Designing a nanobody against an HMA domain

The target is an HMA domain-containing protein from Actinomycetota: MADLVTTRFTTTGMHCGSCSMLIQMSLEDIEGVESVLADNATGLTEVVYDPDLTNPGAIVHEIVKVGYGAEVAD

The starting nanobody, numbered sequentially along its chain: QVKLQQSGGGLVQPGGSLRLSCAASESIDDIALAGWYRQAPGNQRELVATIIDTGRTRYADSVKGRFTISRDNAKNTVYLQMNNLEPGDTAVYYCNLLVRYEGRPPEEYWGQGTQVTVSS

Predicted complex (target, then binder):
Amino acid sequence: MADLVTTRFTTTGMHCGSCSMLIQMSLEDIEGVESVLADNATGLTEVVYDPDLTNPGAIVHEIVKVGYGAEVAD
Amino acid sequence: QVKLQQSGGGLVQPGGSLRLSCAASESIDDIALAGWYRQAPGNQRELVATIIDTGRTRYADSVKGRFTISRDNAKNTVYLQMNNLEPGDTAVYYCNLLVRYEGRPPEEYWGQGTQVTVSS
């Protein structure tokens, strides 16, 4: 049974509700991602995931691939 | 400049079907997301259906099993197939596209709206 991890990311360029939706739906396709909340008002994306299946680097990579900037928020 | 032209709305009886279309005015290489929203009088605009470039879809609970979003990238067109229509589906339907460009964040475009009326 995997313990889930929550990591927050600073997401740049996410200016609209469609932007948030694209990020959420794209990250939900990553194996191991349980839930995503992208908030275009704050620029924060919160991801709950299985650390055995994915990691923050892979998540950042996907956000960048989708068309936005991303880095782990401490 | 990209413009979205909507078509396919109209008046239909309960239980009927309509297919909405949303066509871009020019060829678009990279549509990241397409969506359909609706707004009934006195209500806020609500998301109806979304499809992203991977093919993943999302639907409002009220339309699941009855509506299907799809797209034809060769025609730069997004569709909403609406089956088993109910009076509660009466609204102006808006499409939107989120278009990805190299070197900048994706840009959002909206259609002009099309009326769908479901009445006996």

All structures and changes in binding described here are computed, and none has been measured.

1. The first mutation is R56→K, in the nanobody's CDR2. The arginine lies against target M25 and forms salt bridges with target E28 and D29. Predicted affinity rises, and this mutant becomes the running best. Lysine keeps both salt bridges and adds a hydrogen bond to the backbone of M25. Its slimmer tip may fit this acidic patch better while supplying the same positive charge.

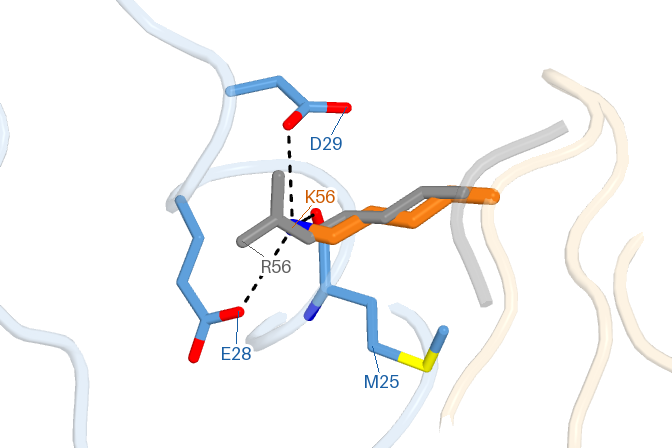
R56→K beside target M25, E28 and D29, with the old side chain in gray, the new one in orange and target residues in blue. Here and below, any dashes link polar atoms that lie close in one sampled model; the text counts only contacts that most of the models share.

2. L33→R changes a CDR1 leucine that rests on target S18, M21 and L22. Predicted affinity falls sharply, so leucine stays. Arginine reaches the same residues and even hydrogen-bonds to S18, but that probably cannot repay the cost of burying a charge against methionine and leucine.

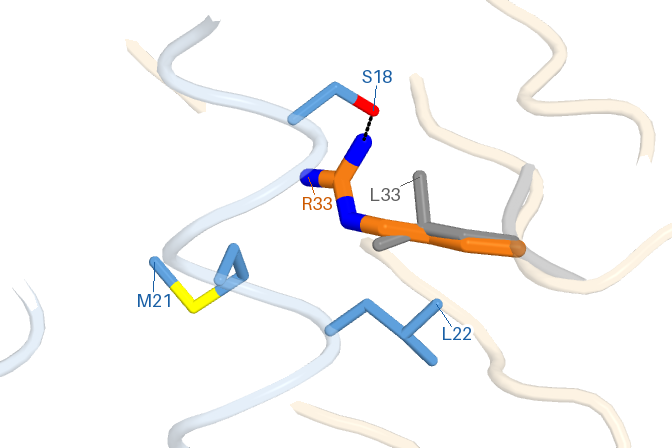
L33→R with target S18, M21 and L22.

3. In CDR3, P106→L replaces a proline touching target G67 and Y68. The mutation is computed to be unfavorable and is dropped. Leucine holds only Y68, and nanobody A32, R100 and P105 also lose packing against the target. Proline restricts the backbone, so it may help hold the loop in a useful shape.

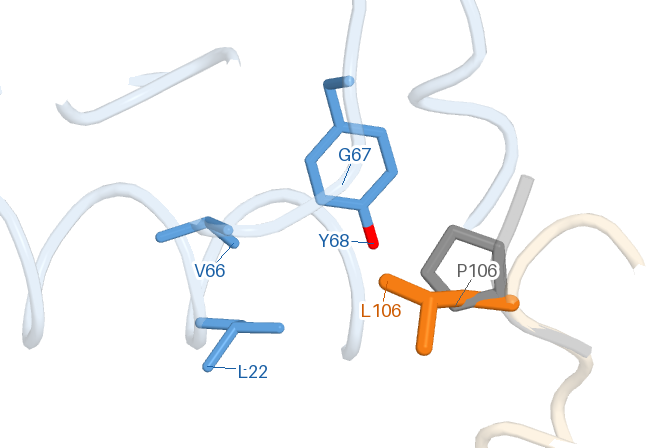
P106→L with target L22, V66, G67 and Y68.

4. This mutant combines R58→F in CDR2 with P105→F in CDR3. R58 touches target M25 and pairs with E28, while P105 touches target G13. The pair is computed to be favorable and joins the running best. F58 gives up the salt bridge but covers both M21 and M25, and F105 spreads across T12, G13 and Y68. Broader nonpolar contact is a plausible reason, though neither mutation can be credited separately.

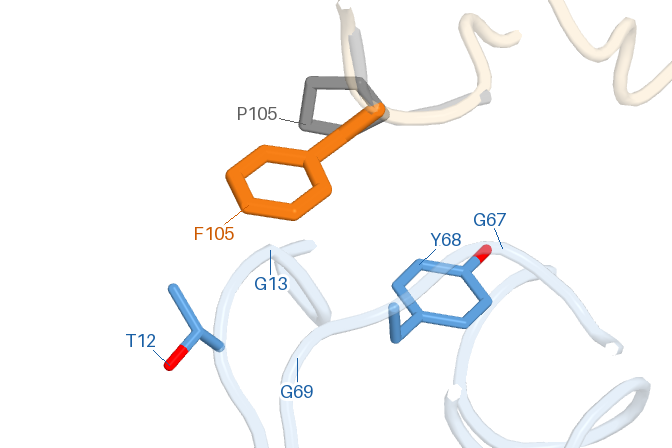
P105→F with target T12, G13, G67, Y68 and G69.

5. Next come A32→I in CDR1 and I52→E in CDR2. Both original residues touch target L22, and I52 also meets M25. Together they bring a steep fall in predicted affinity, and neither is kept. I32 still reaches L22, but E52 does not. Nanobody T50 and K56 lose packing on M25, and K56 loses its salt bridge to E28. A carboxylate on this greasy surface is a likely problem, although the bulkier I32 could contribute.

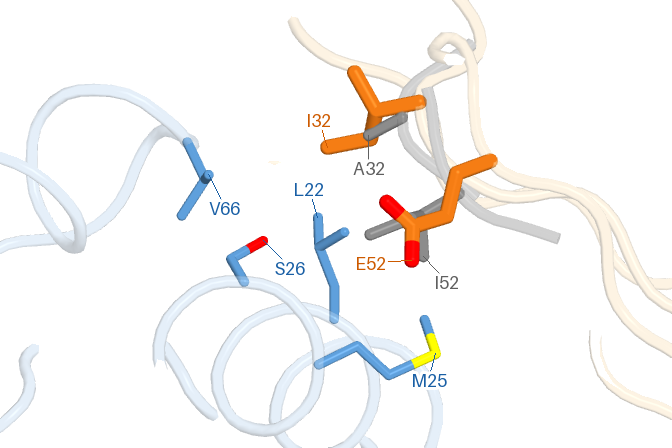
I52→E and A32→I with target L22, M25, S26 and V66.

6. T50→V and F58→V both lie in CDR2, where T50 touches target M25 and F58 touches M21 and M25. Predicted affinity is essentially unchanged, and the running best stands. V50 picks up M21 just as V58 lets it go. The two effects may cancel, with both methionines still covered by nonpolar side chains.

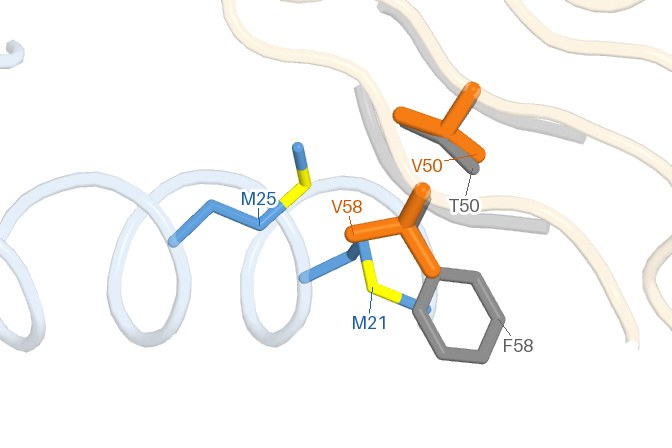
T50→V and F58→V with target M21 and M25.

7. Here T57→A in CDR2 accompanies P106→L. T57 only grazes target M25, while P106 sits against G67 and Y68. The combination is computed to be strongly unfavorable and is discarded. The mutated positions keep their contacts and nanobody T50 gains M21, but L33, K56 and F105 lose packing on target S18, D29 and T12, respectively. Mutant 3 casts suspicion on losing the proline, though T57→A may add to the cost.

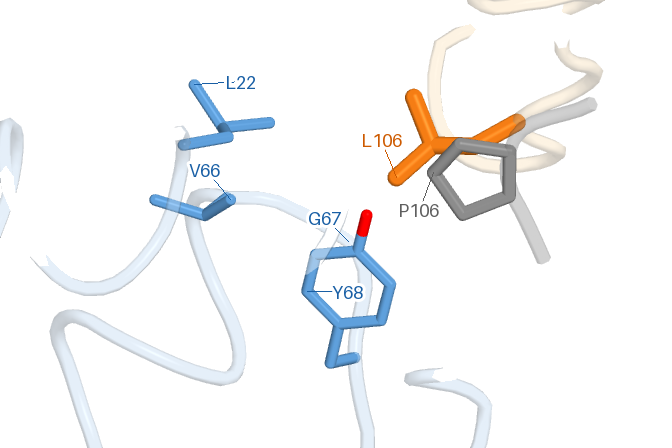
P106→L with target L22, V66, G67 and Y68.

8. N96→S shortens a CDR3 residue that hydrogen-bonds to target S18. The computed effect is neutral, so asparagine is retained. Serine scarcely reaches S18, and nanobody E108 loses touch with target C16, but Y37 in the nanobody framework now bonds to S18. One polar partner may simply stand in for another.

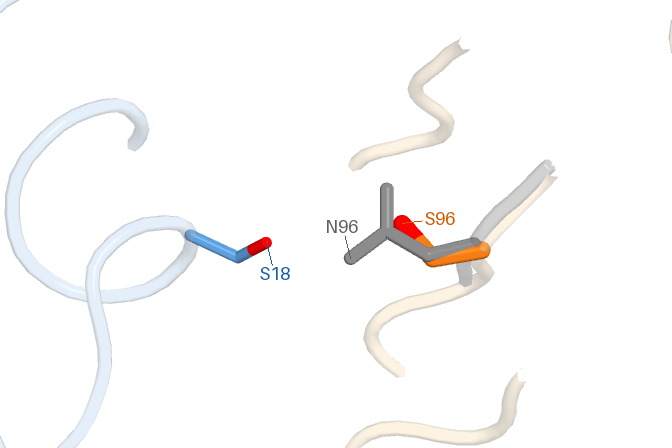
N96→S with target S18.

9. L33→F returns to the CDR1 leucine lying over target S18, M21 and L22. Predicted affinity rises, making this the new running best. Phenylalanine touches the same residues, while nanobody Y37 gains hydrogen bonds to the side chain and backbone of S18 and E108 loses its bond there. The ring probably fills the space more fully than leucine, without the charge that arginine brought.

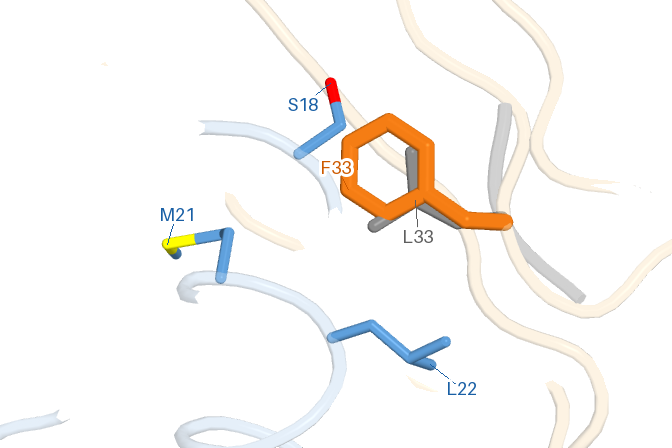
L33→F with target S18, M21 and L22.

10. With F33 in place, N96→F swaps out the asparagine bonded to target S18. This is computed to be highly unfavorable, and N96 remains. The ring makes almost no contact with S18, and nanobody Y37 loses its bonds to that serine, although E108 regains one. Since serine was tolerated at 96 earlier, the trouble is probably bulk in a polar spot, more than the loss of asparagine's own bond.

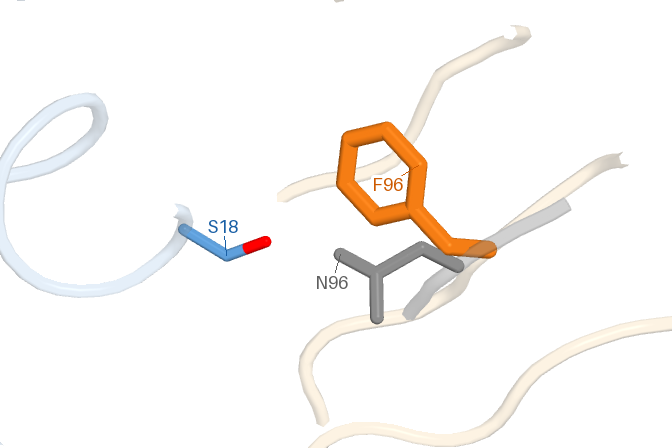
N96→F with target S18.

11. L98→F enlarges a CDR3 leucine nestled against target S18, C19 and L22. Predicted affinity falls a long way, and the mutation is rejected. The mutant cannot be placed reliably on the target, so there are no new contacts to interpret. One possibility is that a rigid ring is too large for the space leucine occupies.

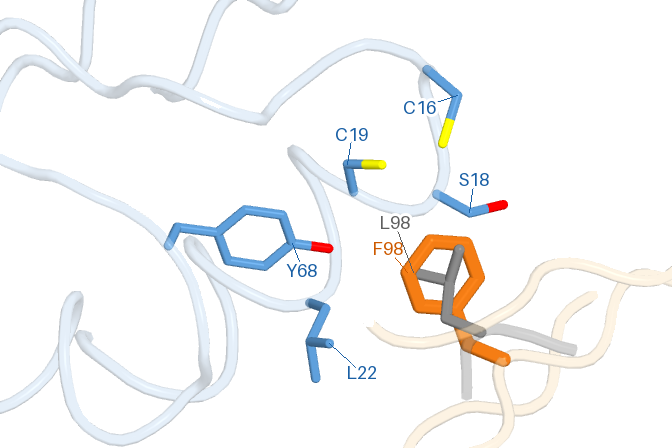
L98→F with target C16, S18, C19, L22 and Y68.

12. I52→L moves the branch point of the CDR2 side chain that touches target L22 and M25. Predicted affinity holds about level, and the running best keeps isoleucine. Leucine preserves both contacts, although nanobody A32 loses L22 and Y37 loses its bond to the backbone of target S18. Similar size and hydrophobicity seem to be enough here.

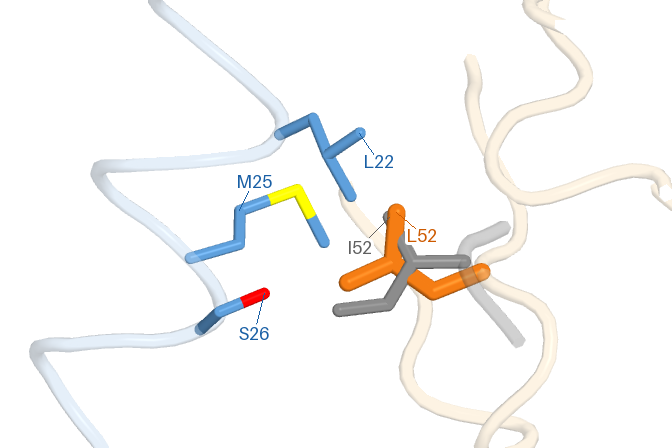
I52→L with target L22, M25 and S26.

13. I52→Q puts an amide at that same position against target L22 and M25. The result is a large fall in predicted affinity, and I52 stays. Glutamine keeps M25 but loses L22, as glutamate did in mutant 5. Nanobody A32 also leaves L22, and Y37 no longer bonds to S18. Because glutamine is uncharged, polarity alone appears enough to spoil this site.

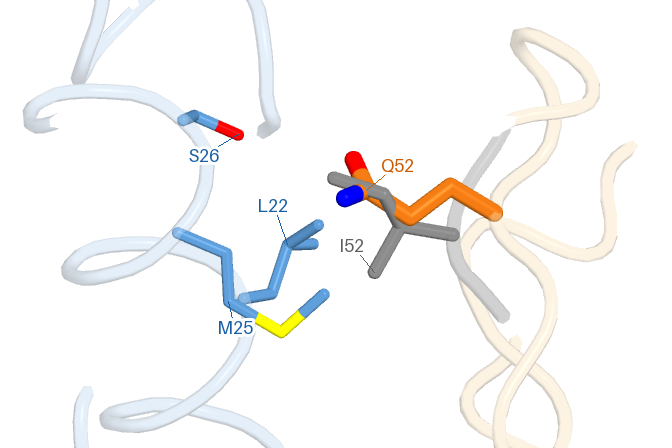
I52→Q with target L22, M25 and S26.

14. L98→D introduces an acid where leucine meets target S18, C19 and L22. The mutation is computed to be very unfavorable and is not carried forward. Aspartate hydrogen-bonds to S18 and the backbone of C19 but gives up L22. In the nanobody framework, Y37 loses its bonds to S18 and L47 loses M21. The new bonds probably cannot offset stripping water from a charge and losing leucine's packing.

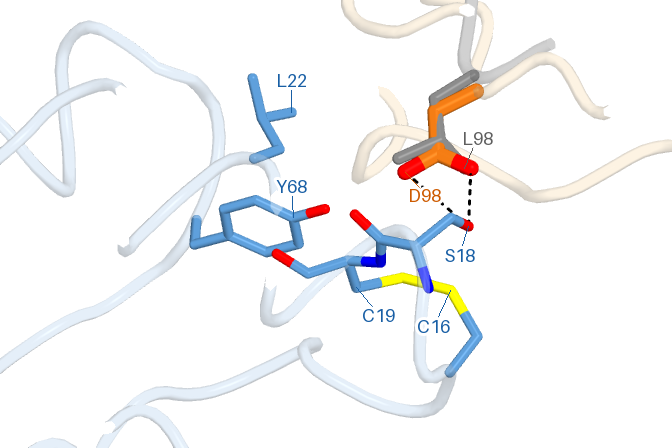
L98→D with target C16, S18, C19, L22 and Y68.

15. This mutant pairs F33→S with P106→Y. F33 covers target S18, M21 and L22, and P106 touches G67 and Y68. Predicted affinity falls heavily, leaving the running best as it is. Y106 contacts L22 and Y68 and bonds to the backbone of V66, but S33 merely brushes S18, and nanobody Y37 and K56 lose hydrogen bonds. Both the gap left at 33 and the missing proline could be responsible.

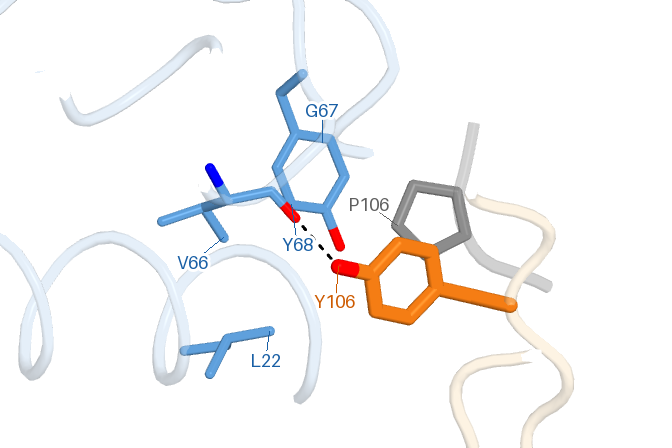
P106→Y with target L22, V66, G67 and Y68.

16. I52→L is combined with E108→M in CDR3. I52 touches target L22 and M25, and E108 touches C16. The pair is computed to be markedly unfavorable and is set aside. Both positions keep their contacts, and the losses at nanobody A32 and Y37 match those of mutant 12. Since I52→L alone was neutral, the cost points to E108→M, at least in this pairing, but the contacts do not explain it.

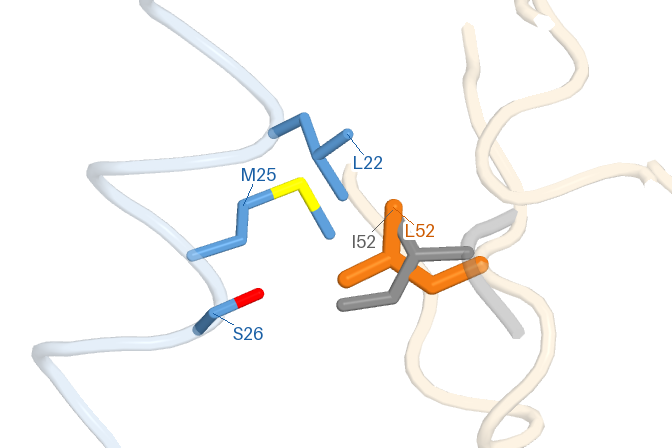
I52→L with target L22, M25 and S26.

The best design overall is mutant 9, which carries L33→F, R56→K, R58→F and P105→F. Its predicted affinity is far above that of the starting nanobody, and its interface is modelled with confidence.

Its sequence is: QVKLQQSGGGLVQPGGSLRLSCAASESIDDIAFAGWYRQAPGNQRELVATIIDTGKTFYADSVKGRFTISRDNAKNTVYLQMNNLEPGDTAVYYCNLLVRYEGRFPEEYWGQGTQVTVSS

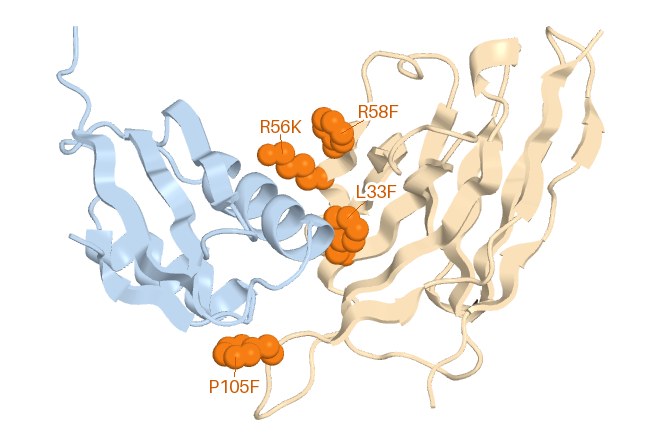
The whole final complex, with the target in pale blue, the nanobody in pale orange and side chains that differ from the start as orange spheres.

The predictions favor a binder that covers the target's helical patch of M21, L22 and M25 with well-fitted hydrophobic side chains. On the nanobody, that means phenylalanine at 33, isoleucine or leucine at 52, and leucine at 98, where a ring fares badly. Position 58 works with phenylalanine, or with valine when 50 is also valine.

Around that patch, they favor lysine at nanobody position 56 facing target E28 and D29, and a small polar residue at 96 which, along with nanobody Y37, faces target S18. In CDR3, the favored design lays F105 over target T12, G13 and Y68, and keeps P106 beside G67 and Y68 and E108 beside C16, though the evidence for F105 and E108 comes only from paired mutations.

The changes to avoid are charged or polar side chains at 33, 52 and 98, aromatic bulk at 96 and 98, and probably replacing P106. In these models, a new hydrogen bond does not make up for disturbing the hydrophobic center.